# Editing a minibinder against a Geothrix Hpt domain

The binder covered a mostly helical surface on an Hpt domain-containing protein from Geothrix. This surface combined a leucine-rich patch and a short loop with acidic side chains around the edges and a more polar region to one side.

Target sequence: MNELPILDPRPLRDLLELGASPALVQELIVLFQEDVPTRMALLRAALAAGDGPQTRMEAHQLKGALSNMGLARFAELASRIEACVLADQLERAPALAEGLPAVYDEALQALQQAYPQT

Starting minibinder, 75 residues: MPYRIRRKLENGYRRAEEAFEKLGDYEAAKSIIQDLLDELTAIKPEITEEEKANGLEVLEKVVRLFAKIEREESQ

This is the structural model for those sequences.
Amino acid sequence: MNELPILDPRPLRDLLELGASPALVQELIVLFQEDVPTRMALLRAALAAGDGPQTRMEAHQLKGALSNMGLARFAELASRIEACVLADQLERAPALAEGLPAVYDEALQALQQAYPQT
Amino acid sequence: MPYRIRRKLENGYRRAEEAFEKLGDYEAAKSIIQDLLDELTAIKPEITEEEKANGLEVLEKVVRLFAKIEREESQ
């Protein structure tokens, strides 16, 4: 698990190689910064409320969005939280969710290093 | 021939936009775009610079539509 990369560069690199501008990649990173903290807060609120269905939904959507950006380690953490709900083991999810702030910071740093603003 | 990629992108954009805007089917709209981008990625070495230039505007519209769908889906 710790062996998954924080950033697989291929999804965004494939877009650039198809002709997308570096400016578009920066737009996607801005959207990540704008949207993901809110989604993480909603996920953590659902967990605090003991709301299994809402937790699963928020984790599933976060996993999809993170995977599309190549953020494999972050997506895996979201996937594990979703799996807790699917296994009827919601009580295990809060410990996993404690890792979300750190993996977000690492993901943002990796994106900025791989696709610097110019 | 030099508009081959642009036409593929335009067709995919129209189908995805219809699924999203008219049918409210977020999963279908995302699937159309994902399949389109996967197809283009698979043939990436064969796409000419002229084809990329002709399709650039539409490619970016497709990507922005996907981002819009994801944002709306999470709300």
């Amino acid at each position: 698990m710790n062996e998954l990369p924080i950033l697989d560069p291929r999804p965004l690199r494939d877009l650039l190689e198809l002709g997308a501008s570096p400016a578009l990649v920066q737009e996607l990173i801005v959207l990540f910064q704008e949207d993901v903290p809110t989604r993480m807060a909603l996920l953590r609120a659902a967990l605090a409320a003991g709301d299994g269905p809402q937790t699963r939904m928020e984790a599933h959507q976060l996993k999809g969005a993170l995977s599309n950006m190549g953020l494999a380690r972050f997506a895996e953490l979201a996937s594990r939280i979703e799996a807790c709900v699917l296994a009827d083991q919601l009580e295990r999810a809060p410990a996993l969710a404690e890792g979300l702030p750190a993996v977000y910071d690492e993901a943002l740093q990796a994106l900025q290093q791989a696709y610097p603003q110019t | 021939m030099p508009y081959r990629i642009r036409r593929k992108l335009e067709n995919g954009y129209r189908r995805a936009e219809e699924a999203f805007e008219k049918l409210g089917d977020y999963e279908a709209a995302k699937s159309i775009i994902q399949d389109l981008l996967d197809e283009l990625t698979a043939i990436k070495p064969e796409i000419t610079e002229e084809e990329k230039a002709n399709g650039l505007e539409v490619l970016e519209k497709v990507v922005r539509l996907f981002a819009k769908i994801e944002r709306e889906e999470s709300q």

All structures and binding outcomes here are computed predictions, and none came from an assay.

In the starting model, binder helix 2 lay against target D14, E17 and L18. Helix 3 ran from the target's G19–S21 loop, across the leucines, to target R39, Q61 and N68. Each design was made from, and compared with, the best one so far, which I call the working design.

## Design 1: M1S/F66Q

Binder M1 had no steady contact with the target, while F66 in helix 3 rested against target N68. On a quick pass, M1S/F66Q seemed to help predicted binding, and it became the working design.

S1 made no lasting contact either, and Q66 still met N68. Binder E27 gained a hydrogen bond to target H60, binder R64 settled against target E27, and a backbone hydrogen bond to target Q61 passed from binder E73 to E70. Glutamine may suit a polar neighbour better than phenylalanine does, but neither edit was tested alone.

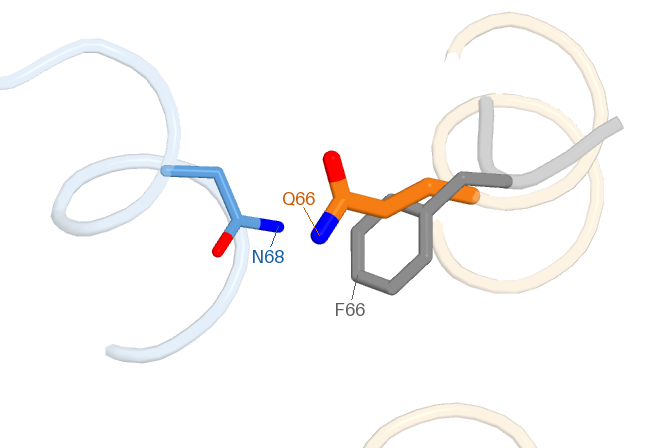
F66Q beside target N68, with the old side chain in gray, the new one in orange and target residues in blue. Dashes in these pictures mark polar contacts in a single prediction; the text goes by what most predictions agree on, which may be fewer bonds.

## Design 2: E27S/E60M

Binder E27 in helix 2 hydrogen-bonded to target H60. Binder E60 in helix 3 hydrogen-bonded to the backbone and side chain of target S21 and leaned on L24. Variant E27S/E60M behaved in the model as a severely compromised binder.

It could not be placed reliably on the target. Methionine cannot reproduce a carboxylate's hydrogen bonds, which is a plausible cause, although E27S may have contributed.

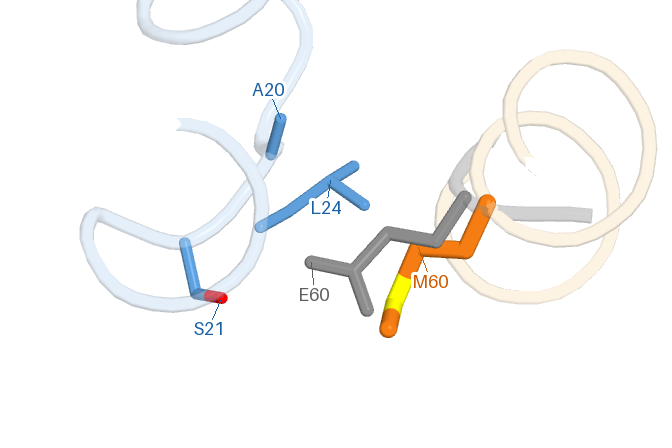
E60M with target A20, S21 and L24.

## Design 3: E60Y

This edit changed only binder E60, the partner of target S21 and L24. With E60Y in place, the prediction left the working design as the far better binder.

No dependable bound structure emerged. Tyrosine can hydrogen-bond, but its bulky, neutral ring probably could not take glutamate's place against the loop.

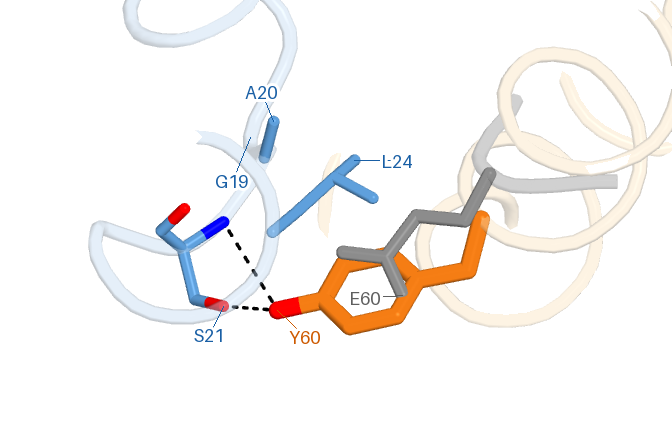
E60Y with target G19, A20, S21 and L24.

## Design 4: L56F

Binder L56 in helix 3 sat against target A20. A quick look at L56F suggested better predicted binding, so the edit was carried forward.

F56 only grazed target G19. Binder E60 gained contact with target A20, and binder E27 lost its hydrogen bond to target H60. The ring may have helped seat the helix against the loop, but its own contacts did not explain the gain.

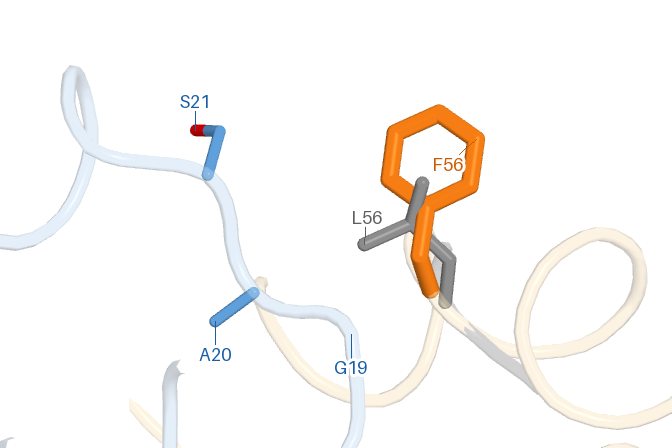
L56F beside target G19, A20 and S21.

## Design 5: K52I/R71K

At one end of helix 3, binder K52 hydrogen-bonded to the backbone of target E17 and touched L18. At the other, binder R71 formed salt bridges with target E34 and D35. Variant K52I/R71K was modelled as a much weaker binder.

The binder shifted, and neither new residue held a steady contact. Helix 2 also lost the packing of L40, T41 and K44 against target L18, D14 and E17, respectively. The original pair may have fixed the binder's orientation, though their separate roles were not resolved.

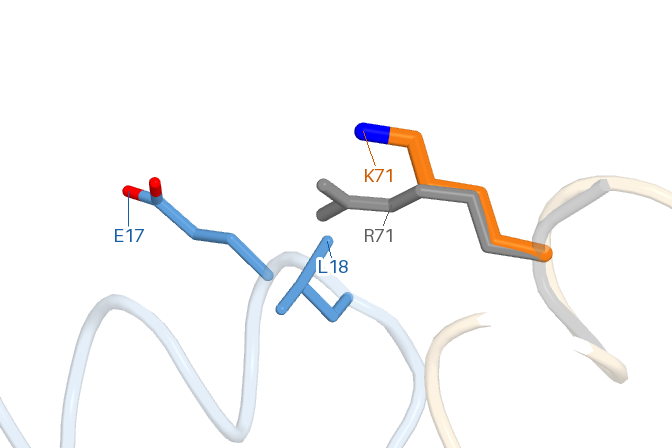
R71K, with the old binder overlaid on the new pose and target E17 and L18 drawn.

## Design 6: K44Y

Binder K44 in helix 2 formed salt bridges with target D14 and E17 and lay along E17 and L18. Had K44Y gone ahead, the working design was expected to remain the better binder by a wide margin.

The variant had no convincing docked arrangement. Tyrosine removed a positive charge from an acidic patch with nothing to replace it, which likely mattered.

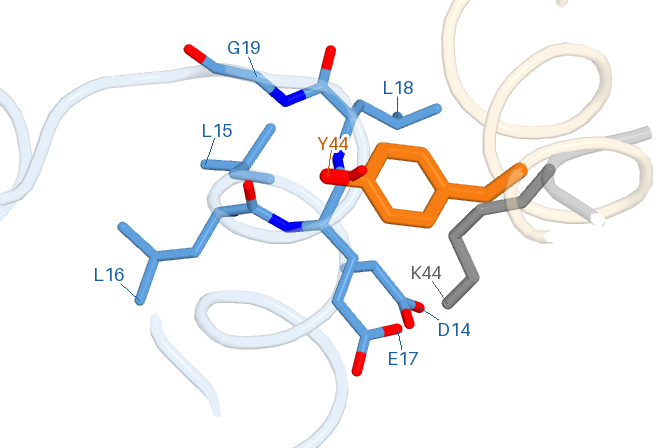
K44Y overlaid on the earlier design's pose, with target residues D14 through G19.

## Design 7: L59Y/S74T

In helix 3, binder L59 nestled against target L18 and A20, while S74 touched target Q61 and made a backbone hydrogen bond to it. At first pass, L59Y/S74T seemed to hurt predicted binding badly.

Y59 reached target L15 as well as L18 and A20, and T74 hydrogen-bonded to target R39 while still touching Q61. However, helix 2 lost the same packing as in design 5. The larger tyrosine may have wedged that helix away, though S74T could share the blame.

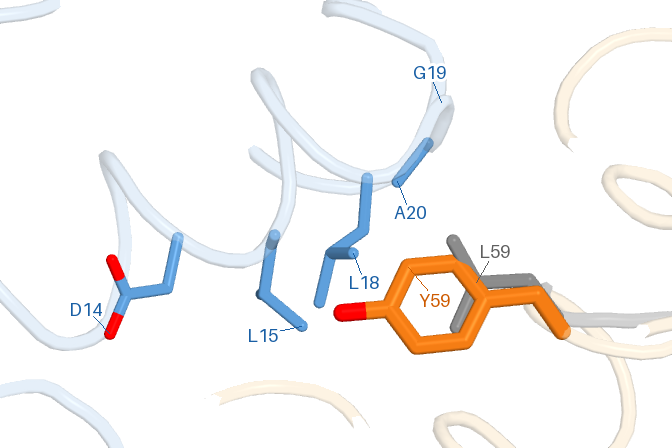
L59Y among target D14, L15, L18, G19 and A20.

## Design 8: L59Q

Here binder L59, next to target L18 and A20, was changed alone. Variant L59Q behaved as a greatly compromised binder in the prediction.

Its position on the target was uncertain. Glutamine is close to leucine in size, so the likelier problem was burying a polar amide against a nonpolar surface.

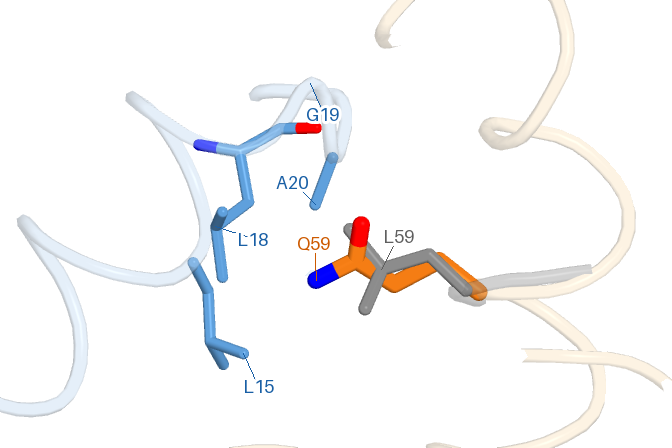
L59Q overlaid on the earlier design's pose, with target L15, L18, G19 and A20.

## Design 9: I47Q

Binder I47, in the loop between helices 2 and 3, only brushed target L18. If I47Q were adopted, predicted binding would fall far below that of the working design.

No reliable complex was obtained, and so light a contact does not explain why. Isoleucine might support the binder's own fold at this turn.

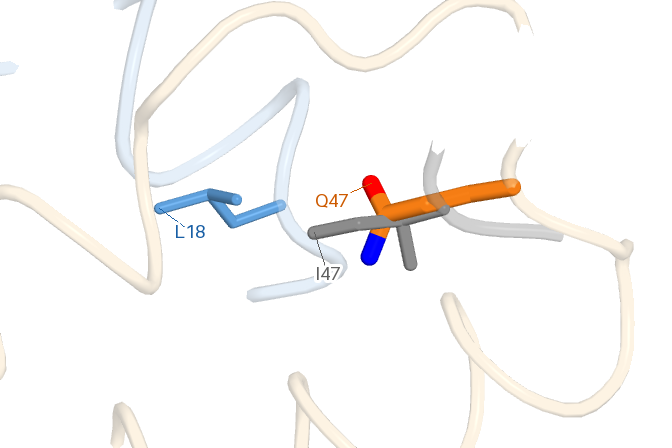
I47Q overlaid on the earlier design's pose, near target L18.

## Design 10: R71P

Binder R71, late in helix 3, paired with target E34 and D35. A quick pass on R71P pointed to a large loss of predicted binding.

P71 made neither salt bridge and scarcely reached target R39. Binder L59 gained contact with target G19, but E70 lost its hydrogen bond to target N68 and S74 its packing against target Q61. Besides removing the charge, proline probably distorted the helix end, since it lacks a backbone NH.

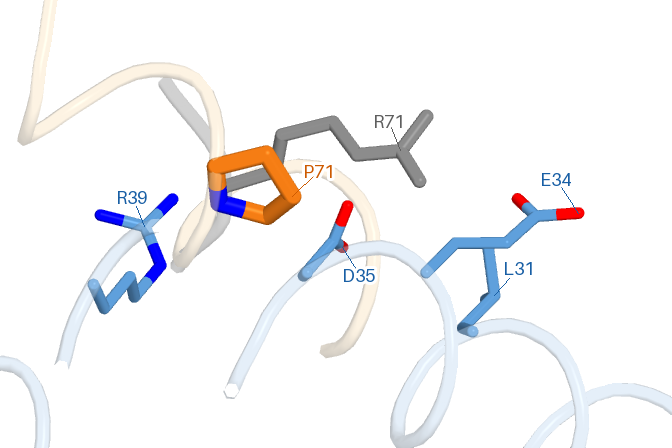
R71P with target L31, E34, D35 and R39.

## Design 11: E60V

Binder E60 now touched target A20 and L24 while keeping its hydrogen bonds to S21. Variant E60V came out as a far poorer binder in the model.

There was no trustworthy bound structure to inspect. Valine might seem a natural neighbour for alanine and leucine, but its side chain cannot hydrogen-bond to S21, and it is less comfortable in a helix.

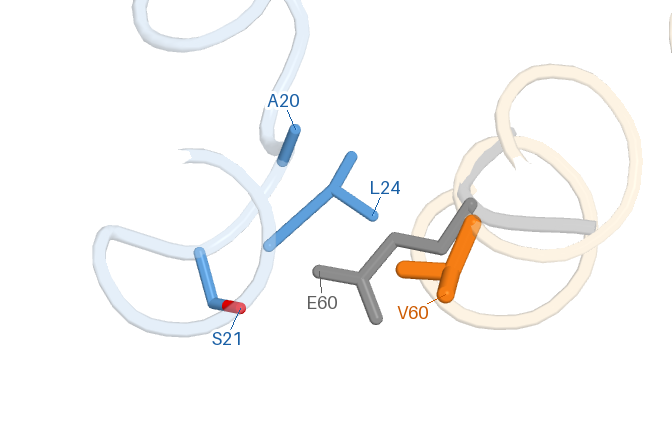
E60V overlaid on the earlier design's pose, with target A20, S21 and L24.

## Design 12: E60K

This edit reversed the charge of binder E60 where it met target S21. Had E60K gone ahead, the working design would have been much the stronger predicted binder.

The placement was again unresolved. Lysine is long and polar, but it donates hydrogen bonds where glutamate accepts them. Taken with methionine, tyrosine and valine, this suggested that the loop needs a well-placed acceptor such as a carboxylate.

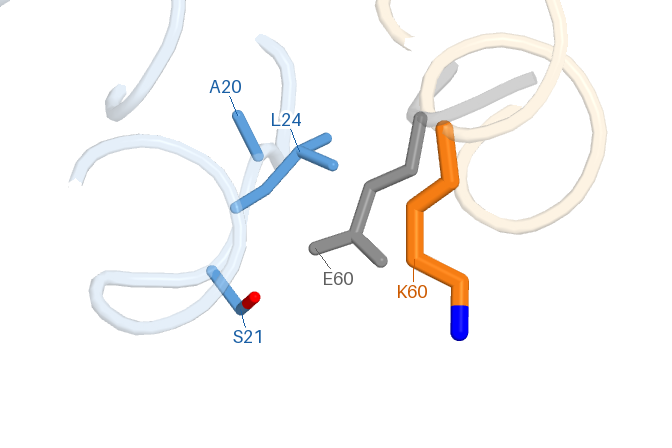
E60K with target A20, S21 and L24.

## Design 13: T41R/K44I

In helix 2, binder T41 touched target D14, and K44, a turn away, formed salt bridges with D14 and E17. On a quick pass, T41R/K44I seemed neutral for predicted binding, and the working design stayed as it was.

R41 formed a salt bridge with target D14 and a hydrogen bond to the backbone of target P11. I44 lay against target D14, E17 and L18. The pair may have divided lysine's job, with arginine supplying charge and isoleucine supplying packing, although neither was tried alone.

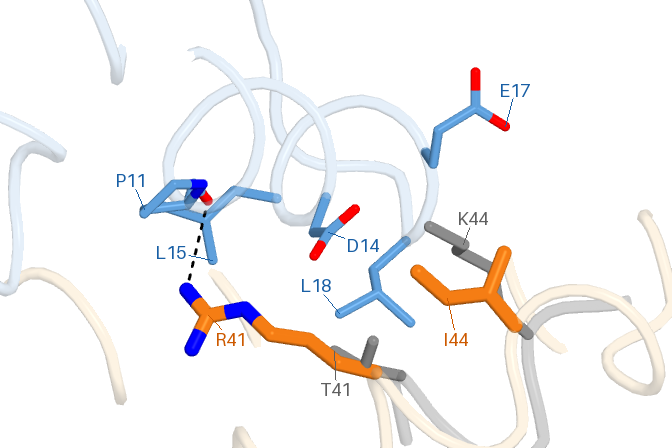
T41R/K44I with target P11, D14, L15, E17 and L18.

## Design 14: K44N

Binder K44, which engaged target D14, E17 and L18, was replaced this time with T41 left in place. Variant K44N behaved as a heavily compromised binder in the calculation.

It found no well-defined position on the target. Short, neutral asparagine presumably supplied neither lysine's charge nor its packing, and there was no R41 to compensate.

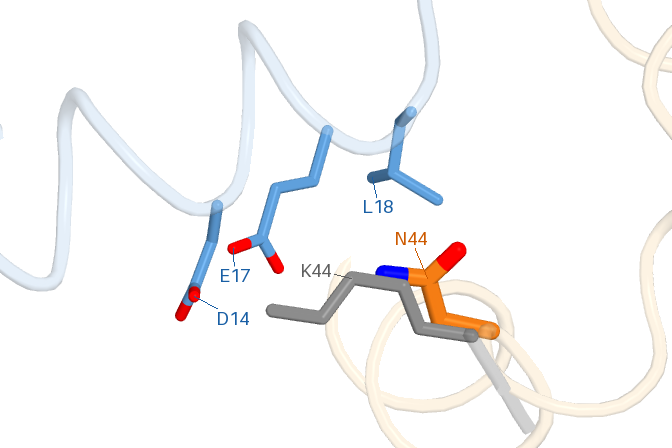
K44N with target D14, E17 and L18.

## Design 15: Q66R

By this stage, binder Q66 in helix 3 made only glancing contact with target N68. With Q66R, the working design was predicted to be outperformed, and the edit was kept.

R66 packed against N68. Binder L37 gained contact with target L15, L59 met target G19, and E73 formed a salt bridge with target R39. Binder R64 and S74 lost packing against target E27 and Q61, respectively. Arginine may combine the reach and polarity this site favors, though the gain could also reflect those wider adjustments.

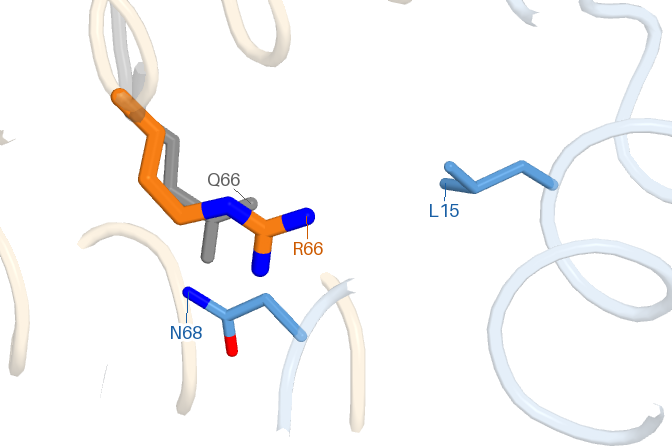
Q66R with target L15 and N68.

## Design 16: K44N/L59H

Binder K44 paired with target D14 and E17, while L59 covered target L18, G19 and A20. A quick look at K44N/L59H indicated much weaker predicted binding, so neither edit was kept.

The model gave no credible complex. K44N alone had already done that, so histidine's effect could not be separated, though a polar ring seemed an unlikely match for this nonpolar spot.

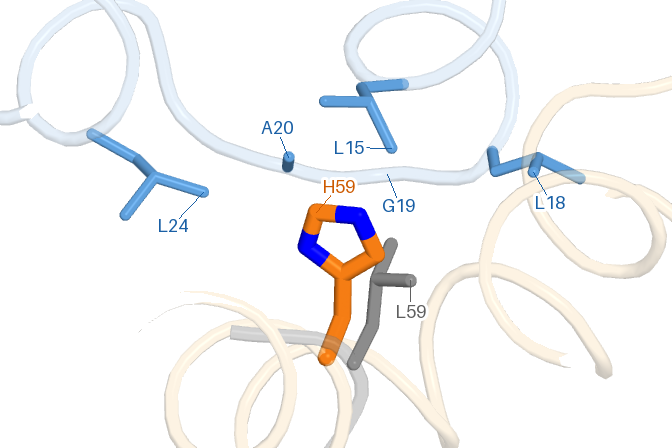
L59H overlaid on the earlier design's pose, with target L15, L18, G19, A20 and L24.

## The best design and what the target wants

Design 15 ranked highest, with predicted binding far better than that of the start. It carried M1S/L56F/F66R, the last by way of glutamine.

Final sequence: SPYRIRRKLENGYRRAEEAFEKLGDYEAAKSIIQDLLDELTAIKPEITEEEKANGFEVLEKVVRLRAKIEREESQ

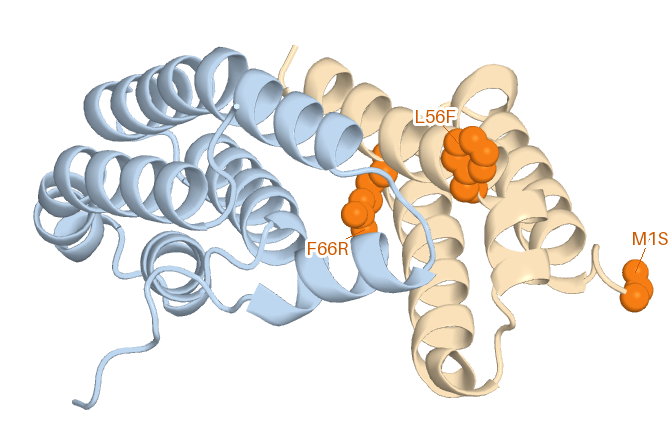
The whole final complex, with the target in pale blue, the binder in pale orange and side chains that differ from the start as orange spheres.

The predictions favored a nonpolar centre, with binder L37, L40, L59 and V63 covering target L15, L18, L24 and L28. Of these binder positions only 59 was varied, and leucine fared best. Beside it, they favored glutamate at binder position 60, hydrogen-bonded to target S21.

At the acidic edges, the models favored positive side chains: binder K44 facing target D14 and E17, with R41/I44 as a comparable alternative, and binder R71 facing target E34 and D35. They also favored arginine at binder position 66 against target N68, phenylalanine at 56 near the target loop, and isoleucine at 47. Binder K52 looked worth keeping for its bond to the target backbone, though it was only changed alongside R71.

The predictions argued against replacing binder E60, putting polar or bulky residues at 59, removing the charge at 44 without a nearby substitute, swapping I47 for glutamine, or placing proline at 71.